# Reading a nanobody interface with a head decoration protein

The target is a head decoration protein from Pseudomonadota, possibly a single domain of it.

Target sequence: MYAQIKTEGTYTPDALFAGETDDVVAKKIVVLGGGGVLARGAVLGKITASGKLVLSVSAANDGSEVPYAILADDDVDASGADVEAMAYFNGPFNAAALTFGDGHTAASTFDALRDKGIFLV

Starting nanobody (VHH) sequence: QVQLVETGGGLVQPGGSLRLSCTASGFTVSTSIMTWYRQAPGKQRELVAVIYTEGDATNYTDSVRGRFTISRDNTKNMVYLQMNSLKPEDTAVYYCNVYARKSWGQGTQVTVSS

Folding the sequences together gives this model.
Amino acid sequence: MYAQIKTEGTYTPDALFAGETDDVVAKKIVVLGGGGVLARGAVLGKITASGKLVLSVSAANDGSEVPYAILADDDVDASGADVEAMAYFNGPFNAAALTFGDGHTAASTFDALRDKGIFLV
Amino acid sequence: QVQLVETGGGLVQPGGSLRLSCTASGFTVSTSIMTWYRQAPGKQRELVAVIYTEGDATNYTDSVRGRFTISRDNTKNMVYLQMNSLKPEDTAVYYCNVYARKSWGQGTQVTVSS
């Protein structure tokens, strides 16, 4: 059984966003299998050859080193097969809520994400 | 229980070659994105090579491209890193891992020195 937990005091129902979400575009994407479990807010890159997404790692050299989208779904288990999931393609995001792959930071990815319409606050 | 054991490191002269091996247990290499990382003393661990599940496509960090080759043997559940034209700056502990996994094995020491 799953239940959404609402805490006392400082309540942030969705800490991922840092502003208005009315114009945020979310689309279905394919997470390439074999990369493990990804959390909501993972910064994804796209492998140019297949169009499939993985956690963006700066040392990659297949296109996925460039941040592309933000994973919308939580607990996406891509440890085996490919997994369909939702990702955000634009919008204002709380940088502290994002998960970056090796070699990426909010600062180092800011311009690339901004060029996609993804604004880190 | 996932276990990765790296072997094949050693002392080699500049220009030499080594082949590292990674024996995997508790999961299937053929369905996992596999990586090699390295860490020199006092430096951050860096990605060296990756082999993807799709078509065994590979990628490398720029400093090793053309010199190192990642491969796997799915029947033995093993991953390899062939290292050619070794340079002193390749000296590091090398680690095999699954993409994005945060737990690390013991690694294998590679020392390139004249």

The site on the target combines strand residues, including Ile47, Lys52, Val54 and Leu55, with loop residues around Leu32–Gly34, Val57–Ser64 and Asp102. Numbering runs sequentially along each chain and follows no antibody scheme.

All structures and binding effects described here are computed, and none comes from an experiment. Each variant is compared with the baseline, the best design up to that point.

## CDR2 and the target's Asn61 loop

Q: What does N59H do in CDR2?

A: It is predicted to boost binding. The binder's Asn59 simply rested against target Asn61, whereas histidine also hydrogen-bonds to that residue's backbone and reaches Asp62, probably securing the loop better.

Other contacts shift too. Binder Thr61 gains a hydrogen bond to target Asn61, and binder Leu47 moves from target Ala59 to Ala60. Binder Tyr37 lets go of target Asp102, while binder Glu54 approaches the like-charged target Asp82. N59H enters the baseline.

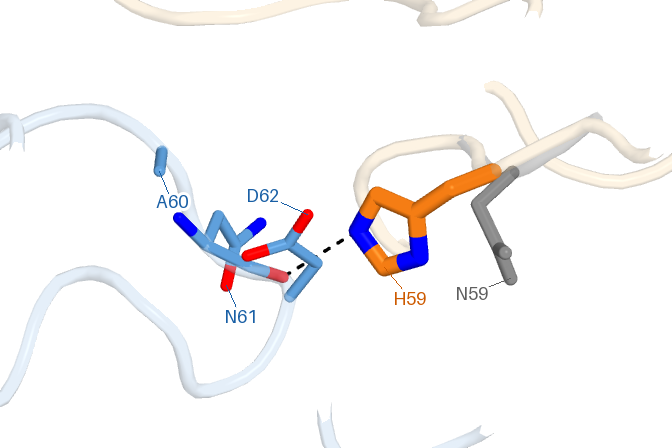
N59H beside target Ala60, Asn61 and Asp62, with the old binder laid onto the new pose, the old side chain gray, the new one orange and target residues blue. Dashes in these pictures mark polar contacts in a single prediction; the discussion ignores those that don't recur across predictions.

## CDR3 and CDR1

Q: How does Y99S fare in CDR3?

A: The calculation strongly disfavors it. Binder Tyr99 lies against target Val54 and Val57 and hydrogen-bonds to Ser64 and the Leu55 backbone. With serine, no reliable complex emerges. It keeps a hydroxyl but likely lacks the reach and surface to cover the valines.

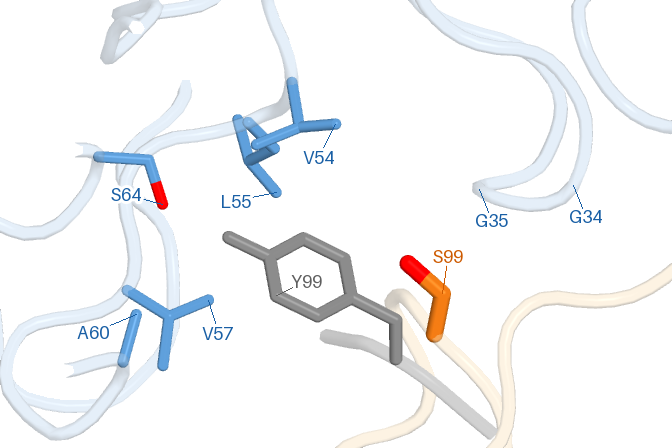
Y99S laid onto the earlier pose, near target Val54, Leu55, Val57 and Ser64.

Q: What happens with T31I/K102R, in CDR1 and CDR3?

A: This variant is expected to be a much weaker binder. Binder Thr31 only grazed target Gly34, Ser79 and Gly80, and binder Lys102 leaned on target Asp102. One mutation adds hydrophobic bulk and the other reshapes a positive charge, but the resulting pose is too uncertain to blame either.

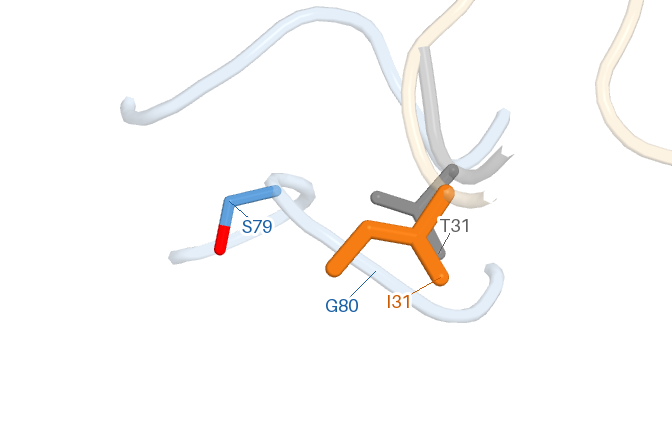
T31I near target Ser79 and Gly80.

## CDR2 facing target Lys52

Q: What is the effect of E54Y?

A: It is predicted to weaken binding, and the pose becomes unreliable. Binder Glu54 formed a salt bridge with target Lys52. Neutral tyrosine cannot replace that bridge, which may cost more than removing the repulsion from target Asp82 saves.

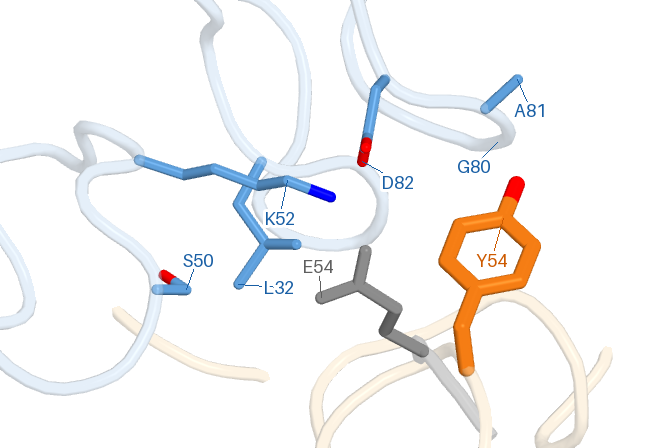
E54Y among target Leu32, Ser50, Lys52 and Asp82.

Q: And E54D, at the same position?

A: The calculation favors it. Aspartate keeps the salt bridge to target Lys52, adds packing against Leu32 and no longer sits close to Asp82. An acid one carbon shorter seems to retain the attraction while escaping the repulsion. The baseline now carries N59H/E54D.

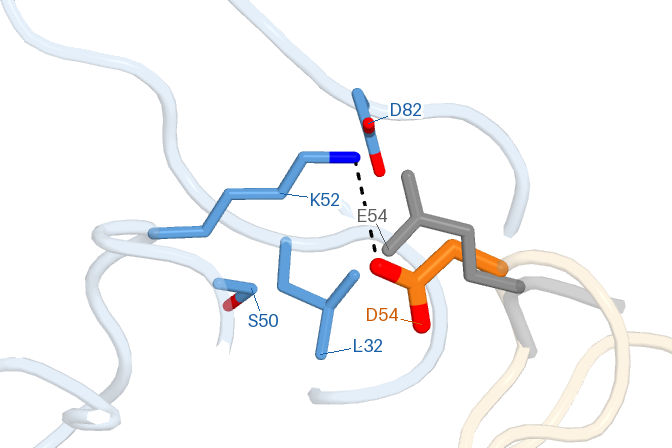
E54D with target Leu32, Ser50, Lys52 and Asp82.

## Around the target's glycine stretch and Leu55

Q: What follows from I33Y in CDR1?

A: Binding is predicted to diminish sharply. Binder Ile33 fits against target Leu32, Gly33 and Gly34, and its backbone hydrogen-bonds to that of Gly34. Tyrosine yields no dependable pose. Glycines let a partner come very close, and a large ring may obstruct that approach.

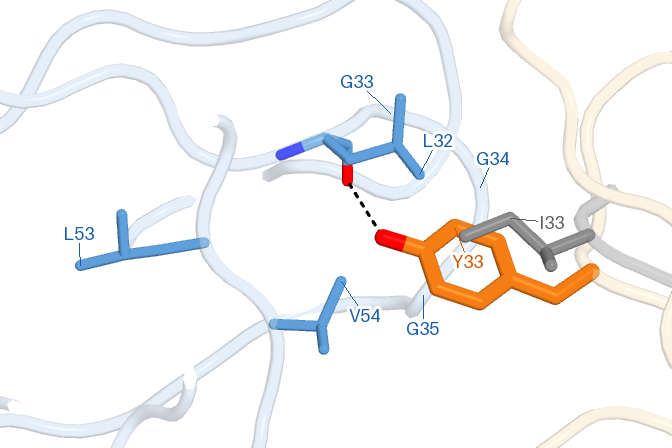
I33Y beside target Leu32, Gly33, Gly34 and Gly35.

Q: How does Y99D compare with the baseline?

A: A far weaker binder is expected, with no trustworthy placement on the target. The binder loses the ring that covered target Val54 and Val57 and the hydroxyl available for hydrogen bonding. Aspartate is short and costly to remove from water, so it probably suits this hydrophobic patch poorly.

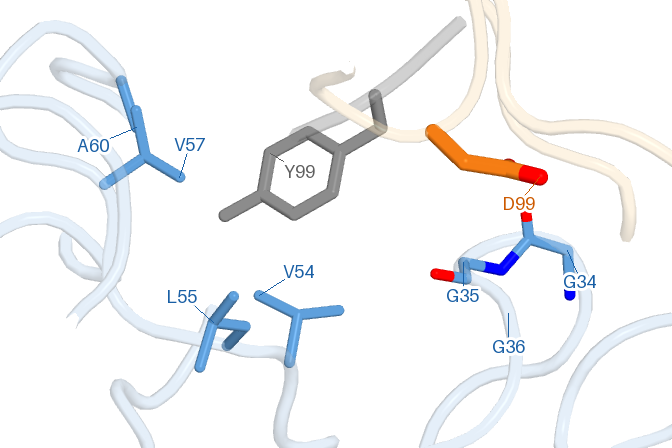
Y99D laid onto the earlier pose, near target Val54, Leu55 and Val57.

Q: What about A100V, next door in CDR3?

A: It is heavily disfavored by the calculation. Binder Ala100 made only glancing contact with target Leu55 and Val57, and the valine variant has no convincing pose. Those faint contacts do not explain so large a drop.

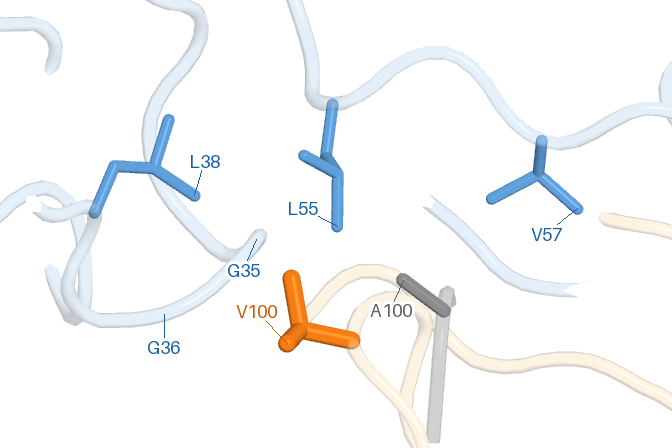
A100V near target Gly35, Leu55 and Val57.

Q: What does I33D/K102N bring?

A: The pair is predicted to weaken binding greatly, leaving the pose unresolved. It puts a charge where binder Ile33 met target Leu32 and the glycines, and removes the binder's positive charge beside target Asp102. Either could hurt, and this variant cannot separate them.

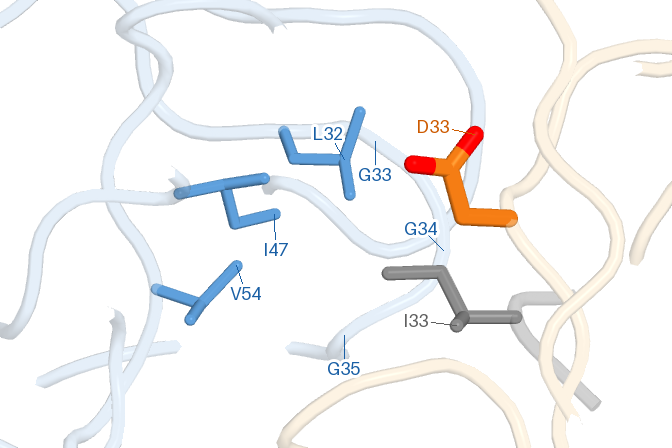
I33D against target Leu32, Gly33 and Gly34.

## CDR2 around target Leu32

Q: How does Y52D/D54E turn out?

A: The calculation disfavors it by a wide margin and finds no firm pose. Binder Tyr52 packed against target Leu32 and Ile47 and hydrogen-bonded to Asp62. Aspartate gives up the ring and could repel that acid. However, D54E also undoes an earlier gain, so the loss cannot be assigned to Y52D alone.

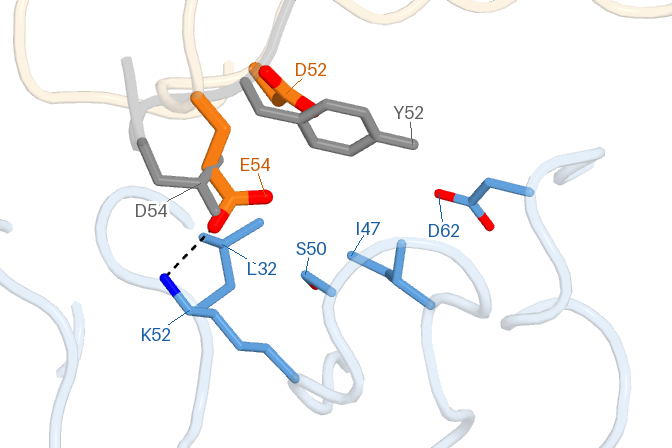
Y52D/D54E with target Leu32, Ile47, Lys52 and Asp62.

Q: What comes of T31N/T53D?

A: Much weaker binding is expected, and the arrangement of the complex is uncertain. Binder Thr31 was peripheral, while binder Thr53 sat against target Gly33 and hydrogen-bonded to its backbone. An acid may fit badly beside backbone carbonyls, although T31N could contribute as well.

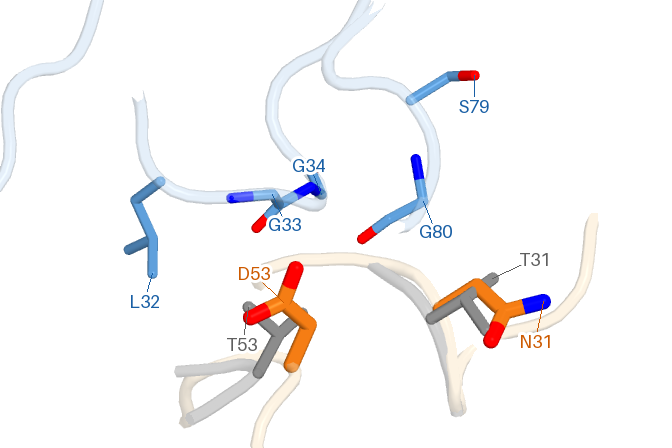
T31N/T53D laid onto the earlier pose, near target Gly33, Gly34, Ser79 and Gly80.

## CDR3 facing target Asp102

Q: What does the charge reversal K102E do?

A: It is predicted to diminish binding severely. Binder Lys102 rested against target Asp102, and with glutamate no credible pose is found. Repulsion between the acids is a plausible cause.

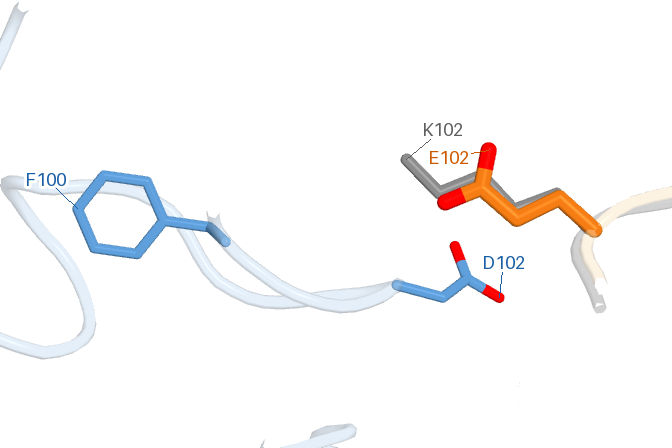
K102E near target Phe100 and Asp102.

Q: What if K102G removes that side chain altogether?

A: This variant is expected to be a weaker binder. Glycine makes no consistent contact with the target, so the lysine's contact with target Asp102 disappears. The penalty is smaller than for glutamate, which fits the idea that losing a contact costs less than introducing a repulsion.

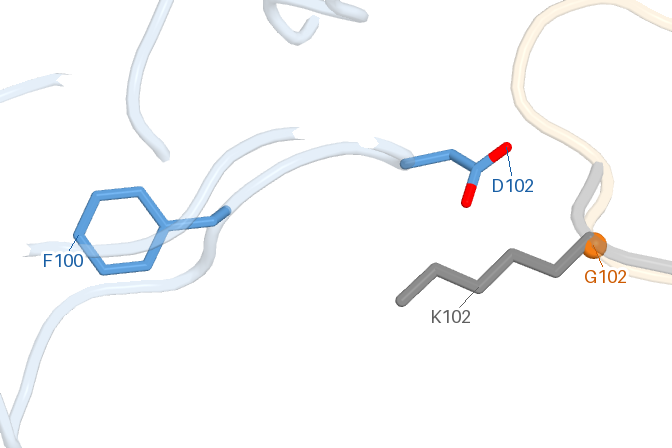
K102G near target Phe100 and Asp102.

## The three CDRs from target Leu32 to Asp62

Q: How does T53W perform in CDR2?

A: The calculation strongly disfavors it, and the pose is no longer dependable. Tryptophan removes the threonine hydroxyl at the position that hydrogen-bonded to the backbone of target Gly33. Its bulk probably also prevents the same close fit.

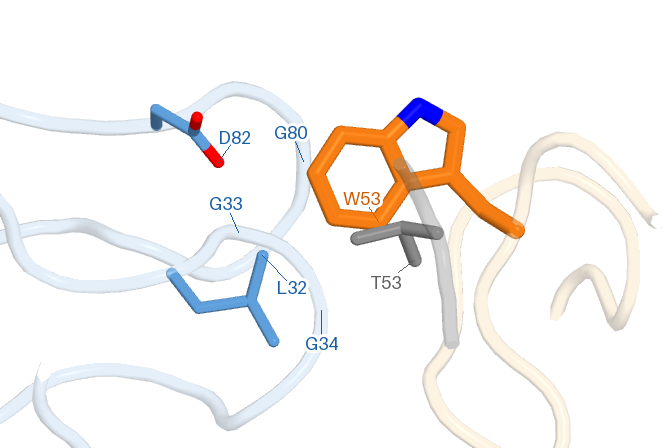
T53W laid onto the earlier pose, near target Leu32, Gly33 and Gly34.

Q: What is the result of S32T/Y99W?

A: Binding is predicted to strengthen greatly. Binder Thr32 skims target Gly34, just as serine did. Binder Trp99 keeps the packing on target Val54 and the hydrogen bond to the Leu55 backbone, and trades the Val57 and Ser64 contacts for Ala60. Binder Ala100 now settles against target Leu55.

The broader ring may cover this hydrophobic patch better, but neither mutation is tested alone, so the credit belongs to the pair. Both join the baseline.

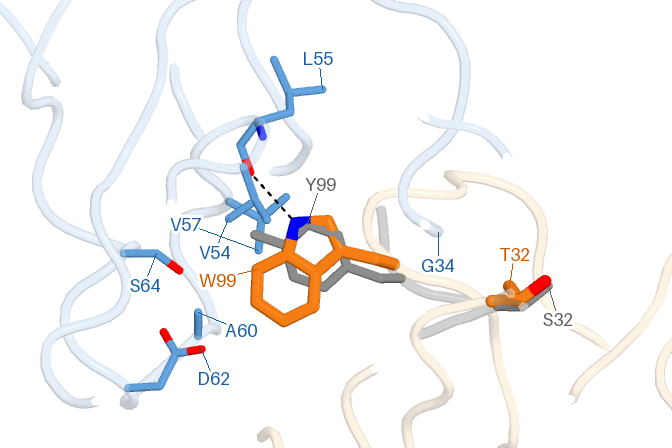
S32T/Y99W with target Gly34, Val54, Leu55, Val57, Ala60 and Ser64.

Q: What does I33T do to this baseline?

A: It is predicted to weaken binding markedly, with no reliable pose. Threonine branches like isoleucine but is smaller and polar. It probably cannot reproduce the packing on target Leu32 and the glycines that supports the backbone hydrogen bond to Gly34.

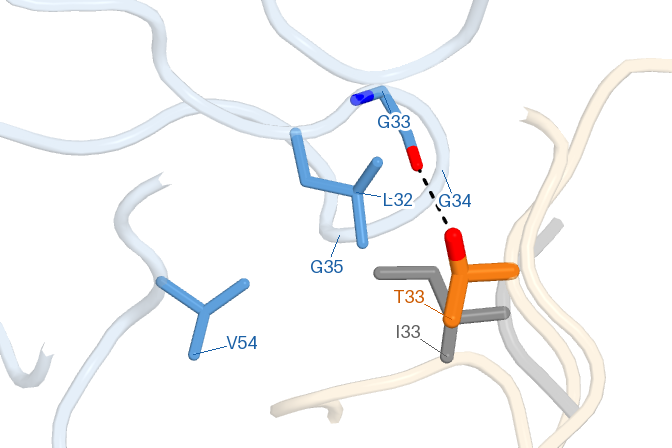
I33T beside target Leu32, Gly33 and Gly34.

Q: And I33L/Y52R?

A: A much weaker binder is expected, and its placement is unclear. Leucine keeps the hydrophobicity of binder Ile33 but branches differently against the target's glycines. Arginine might pair with target Asp62, yet lacks the ring that lay on Leu32 and Ile47. Their separate effects are unknown.

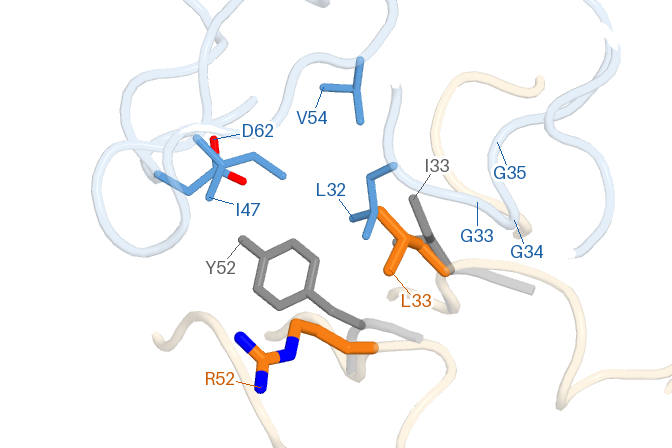
I33L/Y52R laid onto the earlier pose, near target Leu32, Gly34, Ile47 and Asp62.

## CDR3 between target Leu55 and Asp102

Q: What happens with A100T/R101N?

A: The pair is favored by the calculation. Binder Arg101 had no stable contact, whereas Asn101 packs against target Asp102 and hydrogen-bonds to it. Binder Thr100 only brushes target Gly35, Leu55 and Asp102, where alanine had packed on Leu55. Binder Tyr37 gains contact with target Ala59, while binder Ile33 and Lys102 lose target Gly33 and Asp102, respectively.

The new hydrogen bond is a plausible source of the gain, though neither mutation is isolated. Both are kept.

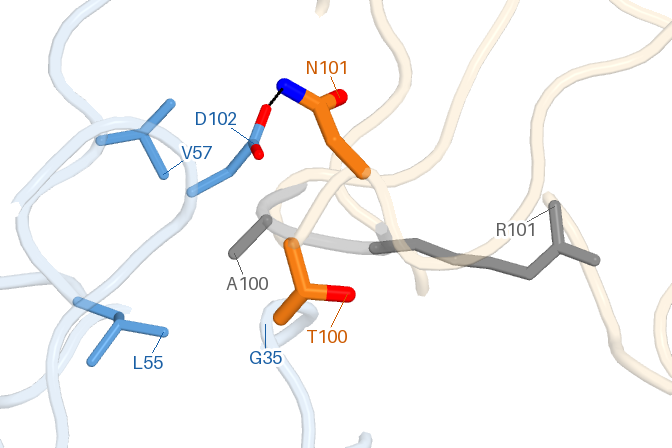
A100T/R101N with target Gly35, Leu55, Val57 and Asp102.

## What this target wants from a binder

The best design overall carries S32T/E54D/N59H/Y99W/A100T/R101N. It has a confidently modelled interface and is expected to be a far stronger binder than the starting nanobody.

Final sequence: QVQLVETGGGLVQPGGSLRLSCTASGFTVSTTIMTWYRQAPGKQRELVAVIYTDGDATHYTDSVRGRFTISRDNTKNMVYLQMNSLKPEDTAVYYCNVWTNKSWGQGTQVTVSS

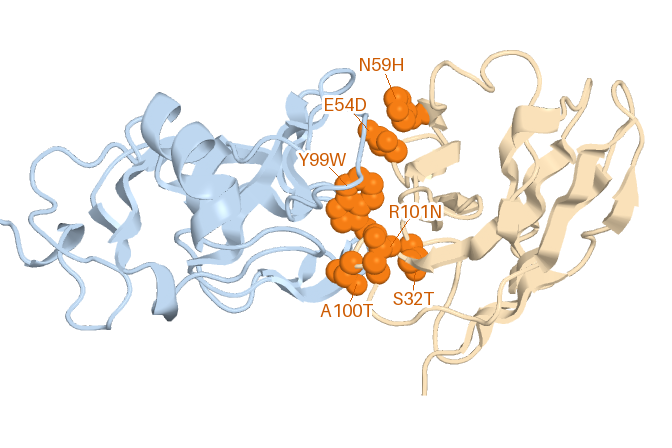
The whole final complex, with the target pale blue, the binder pale orange and side chains that differ from the start as orange spheres.

At the target's Leu32–Gly34 stretch, the predictions favor a close fit: binder Ile33 for packing and backbone pairing, and a small hydroxyl-bearing Thr53 against target Gly33. They favor aromatic rings on the hydrophobic patches, with binder Tyr52 over target Leu32 and Ile47, and binder Trp99, introduced alongside Thr32, over target Val54, Val57 and Ala60. Positions 33, 52 and 53 keep their original residues, although the evidence for Tyr52 comes only from paired mutations.

Around those contacts, the predictions favor polar groups of suitable length. Binder Asp54 meets target Lys52 while avoiding Asp82, binder His59 engages target Asn61 and Asp62, and binder Asn101, introduced alongside Thr100, hydrogen-bonds to target Asp102.

On the binder, they argue against small polar residues at 99, tyrosine or threonine at 33, a bulky ring at 53 or 54, valine at 100, and glutamate or glycine at 102.